An arginine with a histidine as its neighbor marks the binding site considered here on YncA, an L-amino acid N-acyltransferase from Clostridium. Around this pair lie tyrosine-rich loops, a strand bearing an aspartate and a helix that presents lysines.

Target sequence: MIRRATLDDLESIMEIIKDTVMEMNKEGNYQWNSSYPLEADFIKDIKKGELFLEEEHGEVLGFICLNMSEAEEYKELKWDFEGEAVVIHRMAVNPKSRNKGVGSKLMNYAEEFALSNNISYIKTDTNEINIKMNNLFKKCGYKLFGKVQLKGYDSLFPCYGKAINK

Starting minibinder, 78 residues: QKLPPFSFELTEEQLEAIIRQAERSGSPEATRLARELAAVMREIRAKGIDPYEDDVPPEYGPLGLARQLHAKLERALQ

Modelled complex:
């Protein structure tokens, strides 16, 4: 069941982050680390109503942050859409809940969120070395529009977009 | 002595202490990262950016850069 996160969910969210950062850093991906994302980032997401999670039997299986905030670097790319887009941020699946379709459920919810806000396009980005996330976006029908250099990172970030139709 | 956890509320005194810690390590890379972190933090403040109130993504731009510099510095000092 997908619902808005509340402040009561912070402990579960931060446990997923701890496990996810450990896994990412072991693979050489430092996009997430000891300085990002922080508990304060999720508190802000929750207060803005932008953080959603999949819960099953009282357990948080994954989460996704949805808003309209694009990286400045997105302007370097030729998207096949003009206008306001939903942007996927801070998405993770609990490593203990792999192979339950949680990632696909969260991606489907992003499309429902866009439609409910009268927005017909979704954008996102990920580290080029994050094989799982790059594959998830492609599987969900997202198109690659290029790679950008985000400030402070050593790798490039593929940027994806998808037109959402009712 | 461990590096203070990242926060946009790190004081000028704490930023100067971070630079001194990097200098004491003898690592030119750590020193460069500490100085760059302090410079970015001071610029964020001079521009009046409020990371907790403004609608500014935490992973992009100068906010994201400050976090990545701190994380790189932490690794360089290990």
């Amino acid at each position: 069941m997908i619902r808005r996160a509340t402040l009561d969910d912070l402990e579960s969210i931060m446990e997923i982050i701890k496990d996810t950062v450990m896994e990412m850093n072991k693979e050489g991906n430092y996009q997430w680390n000891s300085s990002y994302p922080l508990e304060a980032d999720f508190i802000k997401d929750i207060k803005k109503g932008e953080l959603f999670l999949e819960e099953e039997h009282g357990e948080v299986l994954g989460f996704i942050c949805l808003n309209m905030s694009e990286a400045e670097e997105y302007k370097e790319l030729k998207w096949d859409f003009e206008g306001e887009a939903v942007v996927i941020h801070r998405m993770a699946v609990n490593p203990k809940s792999r192979n339950k379709g949680v990632g696909s459920k969260l991606m489907n919810y992003a499309e429902e969120f866009a439609l409910s806000n009268n927005i017909s396009y979704i954008k996102t980005d990920t580290n080029e070395i994050n094989i799982k996330m790059n594959n998830l976006f492609k599987k969900c029908g997202y198109k690659l529009f290029g790679k950008v250099q985000l400030k402070g990172y050593d790798s490039l970030f593929p940027c994806y977009g998808k037109a959402i139709n009712k | 002595q461990k590096l203070p956890p990242f926060s946009f509320e790190l004081t000028e005194e704490q930023l100067e202490a971070i630079i001194r810690q990097a200098e004491r390590s003898g690592s030119p890379e750590a020193t460069r990262l500490a100085r760059e972190l302090a410079a970015v933090m001071r610029e964020i403040r001079a521009k009046g950016i409020d990371p907790y109130e403004d609608d500014v993504p935490p992973e992009y731009g100068p906010l994201g850069l400050a976090r990545q510099l701190h994380a790189k510095l932490e690794r360089a000092l290990q």

In the binder's long loop, E59 pairs with that arginine, target R90, and hydrogen-bonds to the histidine, H89. Binder P58 and Y60 pack on either side, while earlier loop residues reach target K44 and K48. The binder's third helix meets the target loops spanning Y30 to Y36 and L150 to D154. All structures and outcomes are computed, not measured, and reflect how a predictive model rates each variant's interface. Each trial mutates the working design, the best found so far.

Trial 1 assesses E59S/Y60L; the binder is predicted to underperform the starting design. Serine still lies against target Y36 but loses the bonds to H89 and R90. Leucine keeps contact with target A71 and L150 while giving up E70, H89 and the hydrogen bond to D125. Both loop mutations remove polar contacts, and either could account for the decline.

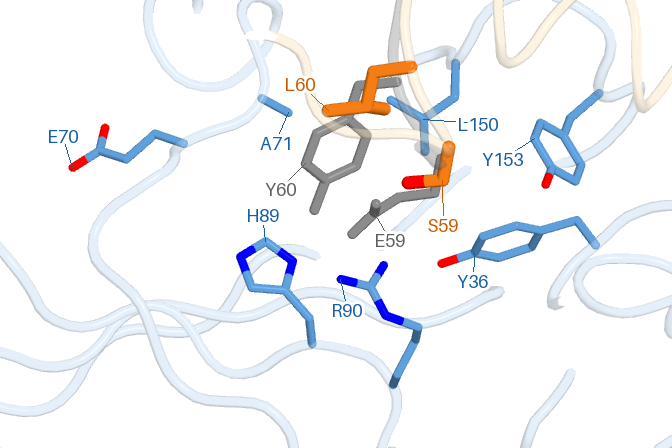
E59S/Y60L near target Y36, H89, R90 and L150, with old side chains in gray, new ones in orange and target residues in blue. These views use one predicted model apiece and draw its polar contacts as dashes; the text goes by what most predictions agree on, which may be fewer bonds.

With R67Q/K72I in place in trial 2, predicted binding is far weaker than for the working design. In the third helix, binder R67 forms a salt bridge with target D41 and binder K72 with target D154, and each also bonds to the target backbone. The mutations remove both positive charges. The variant cannot be placed reliably on the target, so its contacts are unknown and neither mutation can be singled out.

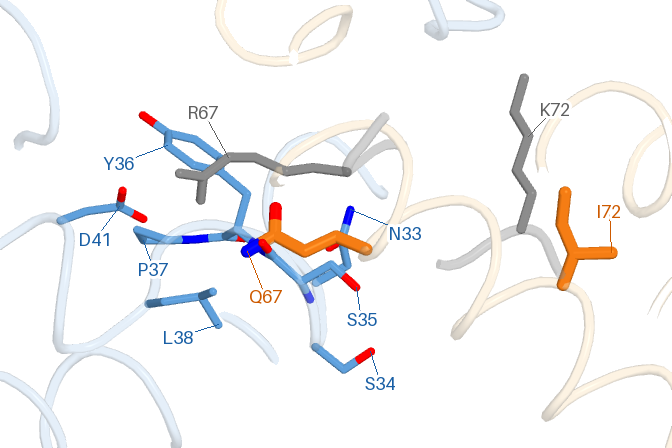
R67Q/K72I laid onto the earlier design's pose, near target S35, Y36 and D41.

Relative to the working design, E16R/D54S in trial 3 strengthens the modelled association. Binder position 16, in the first helix, has no stable target contact before or after. Loop position 54 bonds to target K44 through its backbone, which serine does as aspartate did. Nearby, the binder's D55 backbone gains a bond to target S69, and binder P57 settles against target H89. The loop may sit better, although the mutated residues' own contacts do not show why. Both mutations are carried forward.

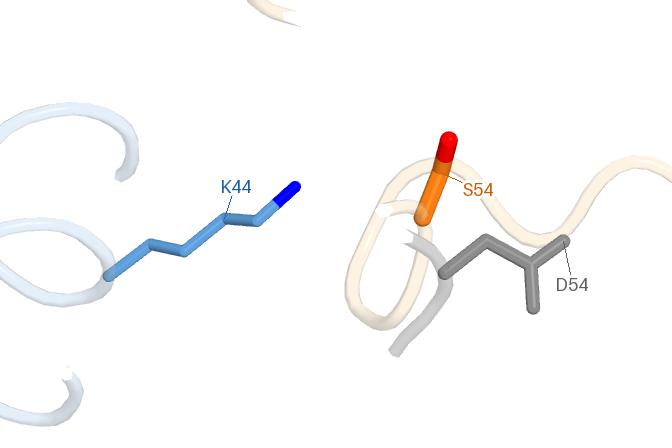
D54S beside target K44.

Under R67P/A71G in trial 4, predicted binding is much worse. Proline cannot reproduce the arginine's salt bridge to target D41, and glycine lacks the methyl group that rests on target N33. No dependable bound arrangement emerges. Both residues tend to destabilize helices, so disruption of the third helix is a plausible cause.

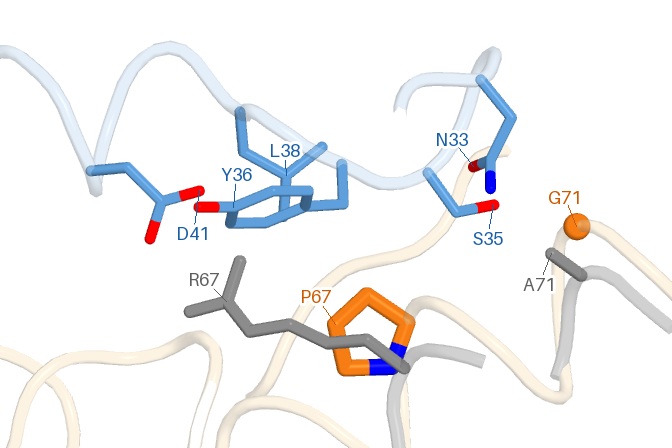
R67P/A71G near target N33, S35, Y36 and D41.

Due to Y60I/E74H in trial 5, the computed interaction is severely undermined. Isoleucine, like leucine earlier, retains target A71 and L150 but loses E70, H89 and D125. This suggests that an aliphatic side chain satisfies only the nonpolar part of the tyrosine's site. In the third helix, histidine merely grazes target S34, to which glutamate makes a hydrogen bond. A new bond from binder E59 to target Y36 does not compensate.

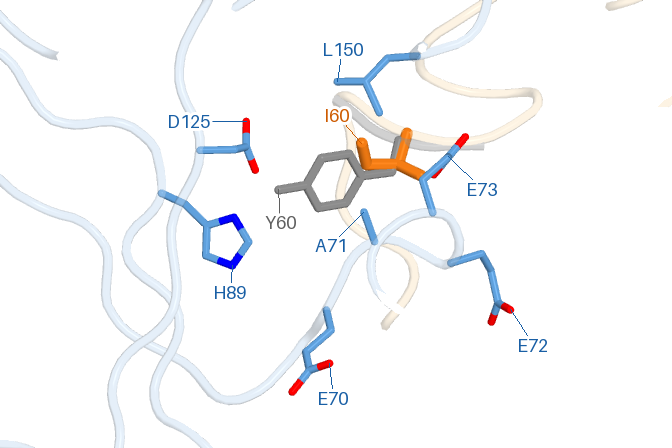
Y60I among target E70, A71, H89, D125 and L150.

Trial 6 assesses P58H/R75W; the binder is predicted to fall far short of the working design. Histidine adds hydrogen bonds to target D41 and R90 and contact with K44, but gives up proline's packing against Y36. Tryptophan, late in the third helix, finds no lasting partner, whereas arginine lies against target Y30. Lost tyrosine packing or a less rigid loop may outweigh the added bonds.

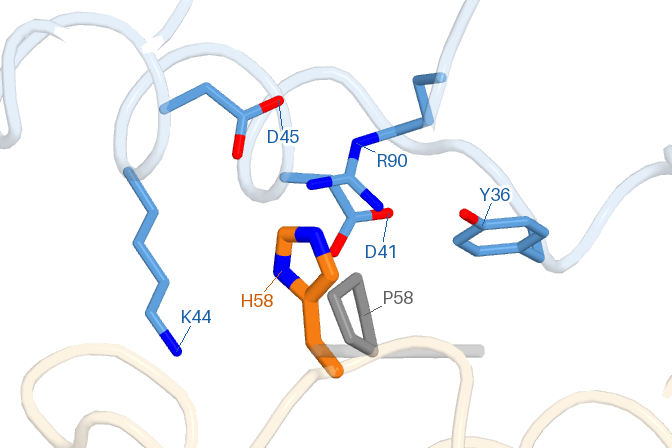
P58H with target Y36, D41, K44 and R90.

With E59V/K72R in place in trial 7, expected binding is far weaker, and the binder's position on the target is uncertain. Valine cannot supply glutamate's polar bonds to target H89 and R90. Arginine preserves the charge that pairs with target D154, though in a bulkier form. Valine is the more drastic change chemically, but the trial does not separate the two.

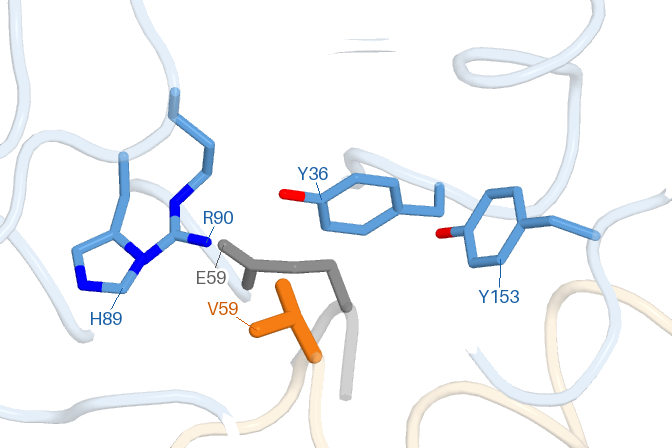
E59V laid onto the earlier design's pose, near target Y36, H89, R90 and Y153.

Relative to the working design, P58I/Q68E in trial 8 greatly weakens the predicted association. Isoleucine keeps proline's packing partners and adds target K44. In the third helix, glutamate stays against target G152 and Y153 but loses glutamine's hydrogen bonds to N33 and Y153, perhaps because it lacks an amide donor. Loop contacts also shift: binder P51 and Y52 gain bonds to the target helix, while binder P57 leaves target H89 and binder Y60 leaves target E70.

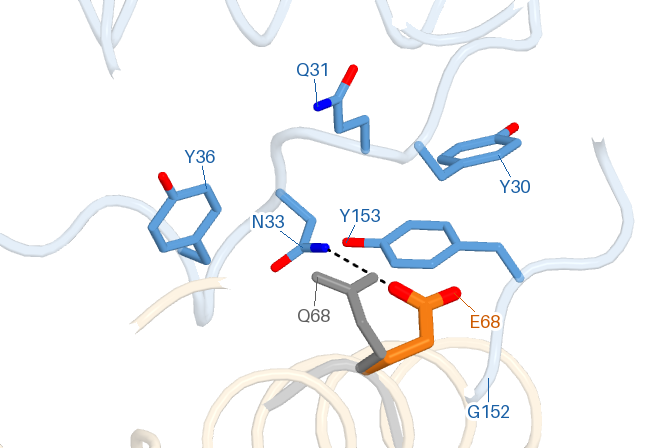
Q68E near target Q31, N33, G152 and Y153.

Under E59L/A71H in trial 9, modelled binding is much worse, with no trustworthy placement of the binder. Leucine puts a hydrocarbon where glutamate engages target H89 and R90, and histidine puts a ring where alanine fits against target N33. Unsatisfied polar groups, crowding or both could be responsible.

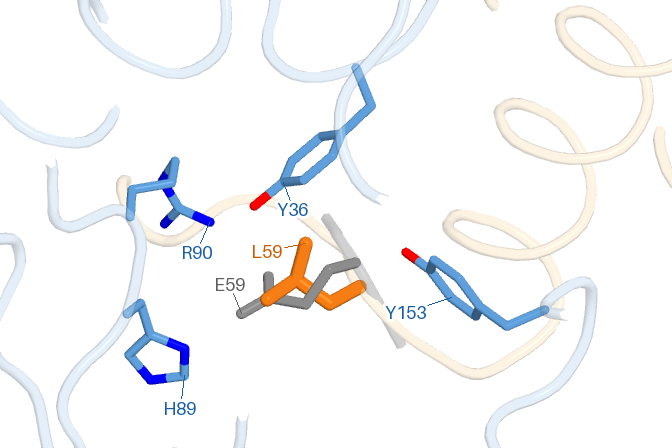
E59L superimposed on the earlier design's pose, with target Y36, H89, R90 and Y153.

Due to P57D/L65E in trial 10, the predicted interaction is reinforced. Where proline only rests against target S69 and H89, aspartate bonds to S69 through its backbone, hydrogen-bonds to H89 and forms a salt bridge with R90. Binder E59 releases H89 and R90 and bonds instead to target Q31 and Y153, which leaves it near the like charge of D125. Position 65, in the third helix, still contacts target K151, now with a complementary charge but no salt bridge. The reorganized loop seems the likelier source of the gain, though it is not isolated. Both mutations join the working design.

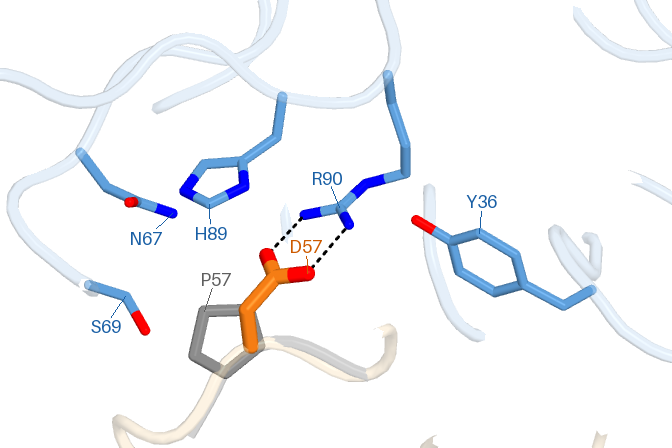
P57D with target S69, H89 and R90.

Trial 11 assesses G61D/H70L; the binder is predicted to underperform the working design by a wide margin. Binder G61 only brushes target K151, but aspartate there could restrict an already acidic loop. In the third helix, leucine cannot make histidine's hydrogen bond to target S35. These remain conjectures, since the variant has no well-defined bound position.

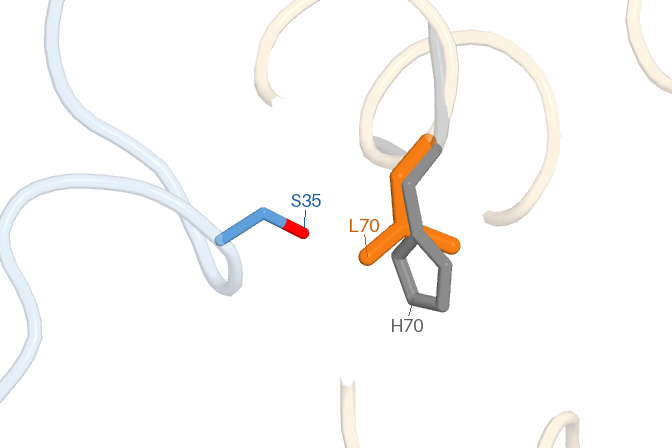
H70L laid onto the earlier design's pose, beside target S35.

With Y52E/A71N in place in trial 12, computed binding is about the same as for the working design. Loop position 52 has only marginal contact with target K44 as either residue. Asparagine at binder position 71 keeps the packing against target N33 and adds a hydrogen bond to S34. A modest polar side chain thus appears to fit, but the pair brings no net gain and is not retained.

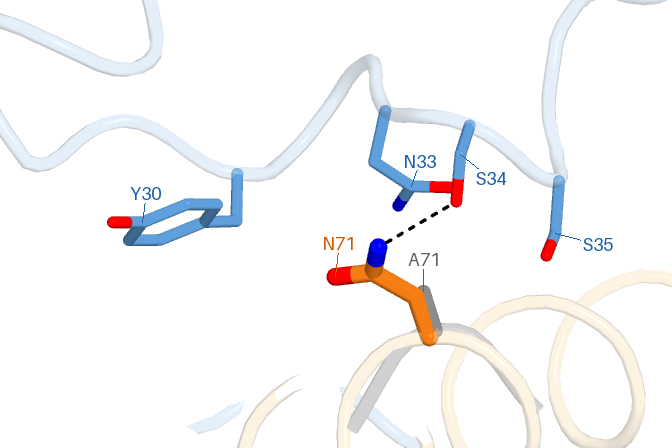
Binder mutation A71N near target Y30, N33, S34 and S35.

Relative to the working design, E59Q/R67N in trial 13 strengthens the predicted association. Glutamine keeps the bond to target Q31 and the packing against Y36 and Y153. It loses the bond to Y153 but gains one to D125, plausibly turning repulsion into attraction now that binder D57 serves target R90. Asparagine stays against target S35 and Y36 without arginine's backbone bond or its salt bridge to D41, so that bridge is dispensable here. The backbones of binder P51, E53 and V56 gain bonds to target K44 or K48, while binder Q68 loses its bond to target Y153. Both mutations are carried forward.

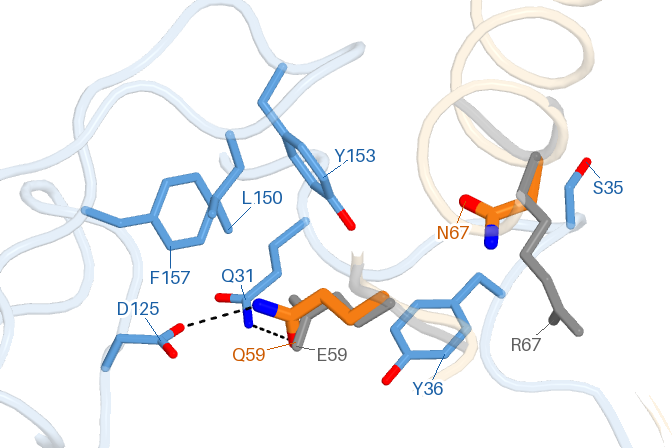
E59Q/R67N with target Q31, S35, Y36, D125 and Y153.

Under Q59H/G64D in trial 14, expected binding is much worse, and the complex cannot be modelled with confidence. Histidine may be unable to span target Q31 and D125 as the flexible glutamine does. Aspartate adds bulk and charge to the third helix where glycine just reaches target K151, which could also interfere.

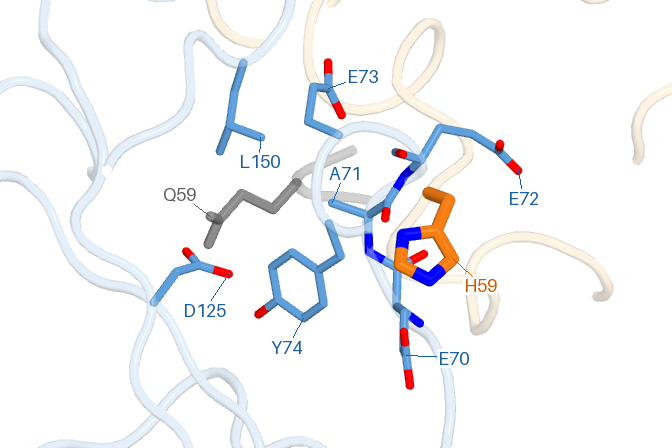
Q59H laid onto the earlier design's pose, with target E70, Y74, D125 and L150.

Due to P51E/E65K in trial 15, the predicted interaction is badly undermined, again without a reliable bound structure. Lysine would face target K151 with a like charge, where both leucine and glutamate are accommodated. Binder P51 bonds to target K44 through its backbone, so any cost of replacing it may lie in the shape of the loop.

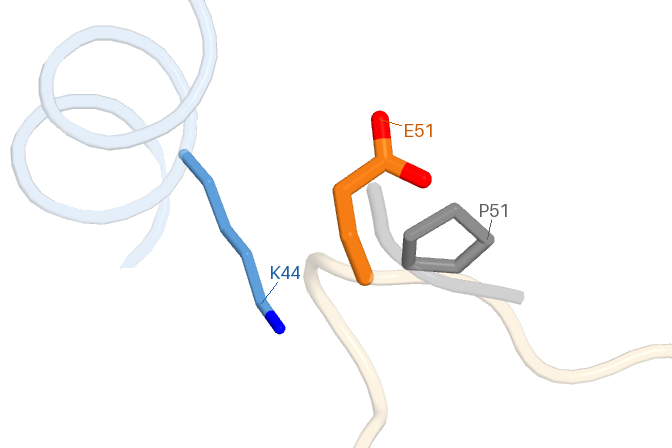
P51E superimposed on the earlier design's pose, beside target K44.

Trial 16 assesses E53D/N67R; the binder is predicted to underperform the working design. Arginine recovers the salt bridge to target D41, and binder Q68 bonds to target Y153 again. However, loop position 53 loses its backbone bond to target K48, binder P51 releases target K44, and binder Q59 parts from target Q31 and Y153. The restored bridge apparently does not offset these losses along the loop.

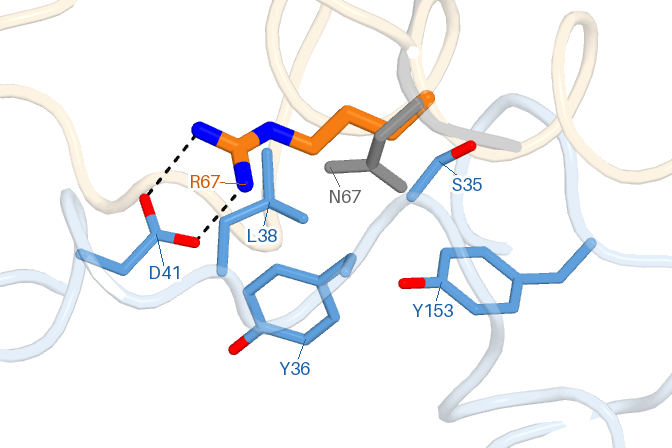
Binder mutation N67R near target S35, Y36 and D41.

With Y60I/E74L in place in trial 17, modelled binding is far weaker than for the working design. Isoleucine again holds only target A71 and L150, forfeiting tyrosine's packing against E70 and H89 and its bonds to Y74 and D125. Leucine cannot hydrogen-bond to target S34. Binder E53, Q59 and Q68 also lose bonds, though Q68 finds the backbone of target Y30. Since Y60I appears only alongside mutations at binder position 74, their costs cannot be separated.

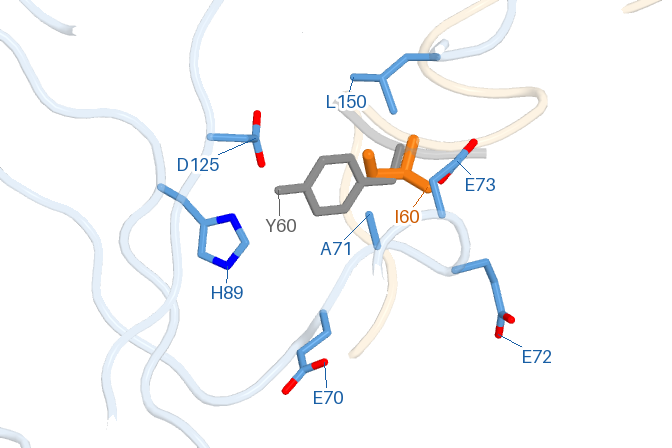
Y60I with target E70, A71, H89, D125 and L150.

The best design overall is that of trial 13, carrying E16R/D54S/P57D/E59Q/L65E/R67N. It is predicted to bind far better than the starting design, and its interface is modelled with confidence.

Final sequence: QKLPPFSFELTEEQLRAIIRQAERSGSPEATRLARELAAVMREIRAKGIDPYESDVDPQYGPLGEANQLHAKLERALQ

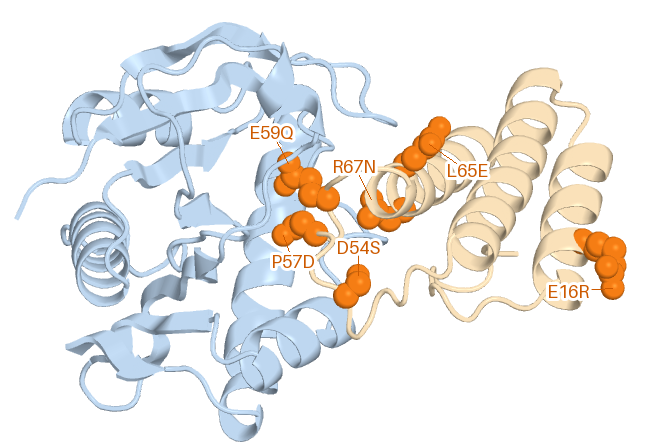
The whole final complex, with the target in pale blue, the binder in pale orange and side chains that differ from the start as orange spheres.

The predictions favor a binder whose loop matches the polar groups around target R90. This means aspartate at binder position 57 for target H89 and R90, proline at 58 against target Y36 and, with that aspartate present, glutamine at 59 between target Q31 and D125. Tyrosine at 60 offers both a ring for packing and a hydroxyl for target Y74 and D125. Binder positions 51 to 56 hold target K44 and K48 mainly through backbone bonds, so their conformation probably matters as much as their side chains.

In the third helix, the favored design has glutamate at 65 beside target K151, asparagine at 67 against target S35 and Y36, and glutamine at 68 and a small residue at 71 for target N33. Binder H70 and E74 bond to the target serines, binder K72 pairs with target D154, and binder R75 lies against target Y30. The predictions disfavor variants with aliphatic residues at 59 or 60, histidine at 59, a replacement for proline at 58, lysine at 65, an acid at 68, or helix breakers at 67 and 71. Because every trial changes two residues, each of these positional preferences is an inference.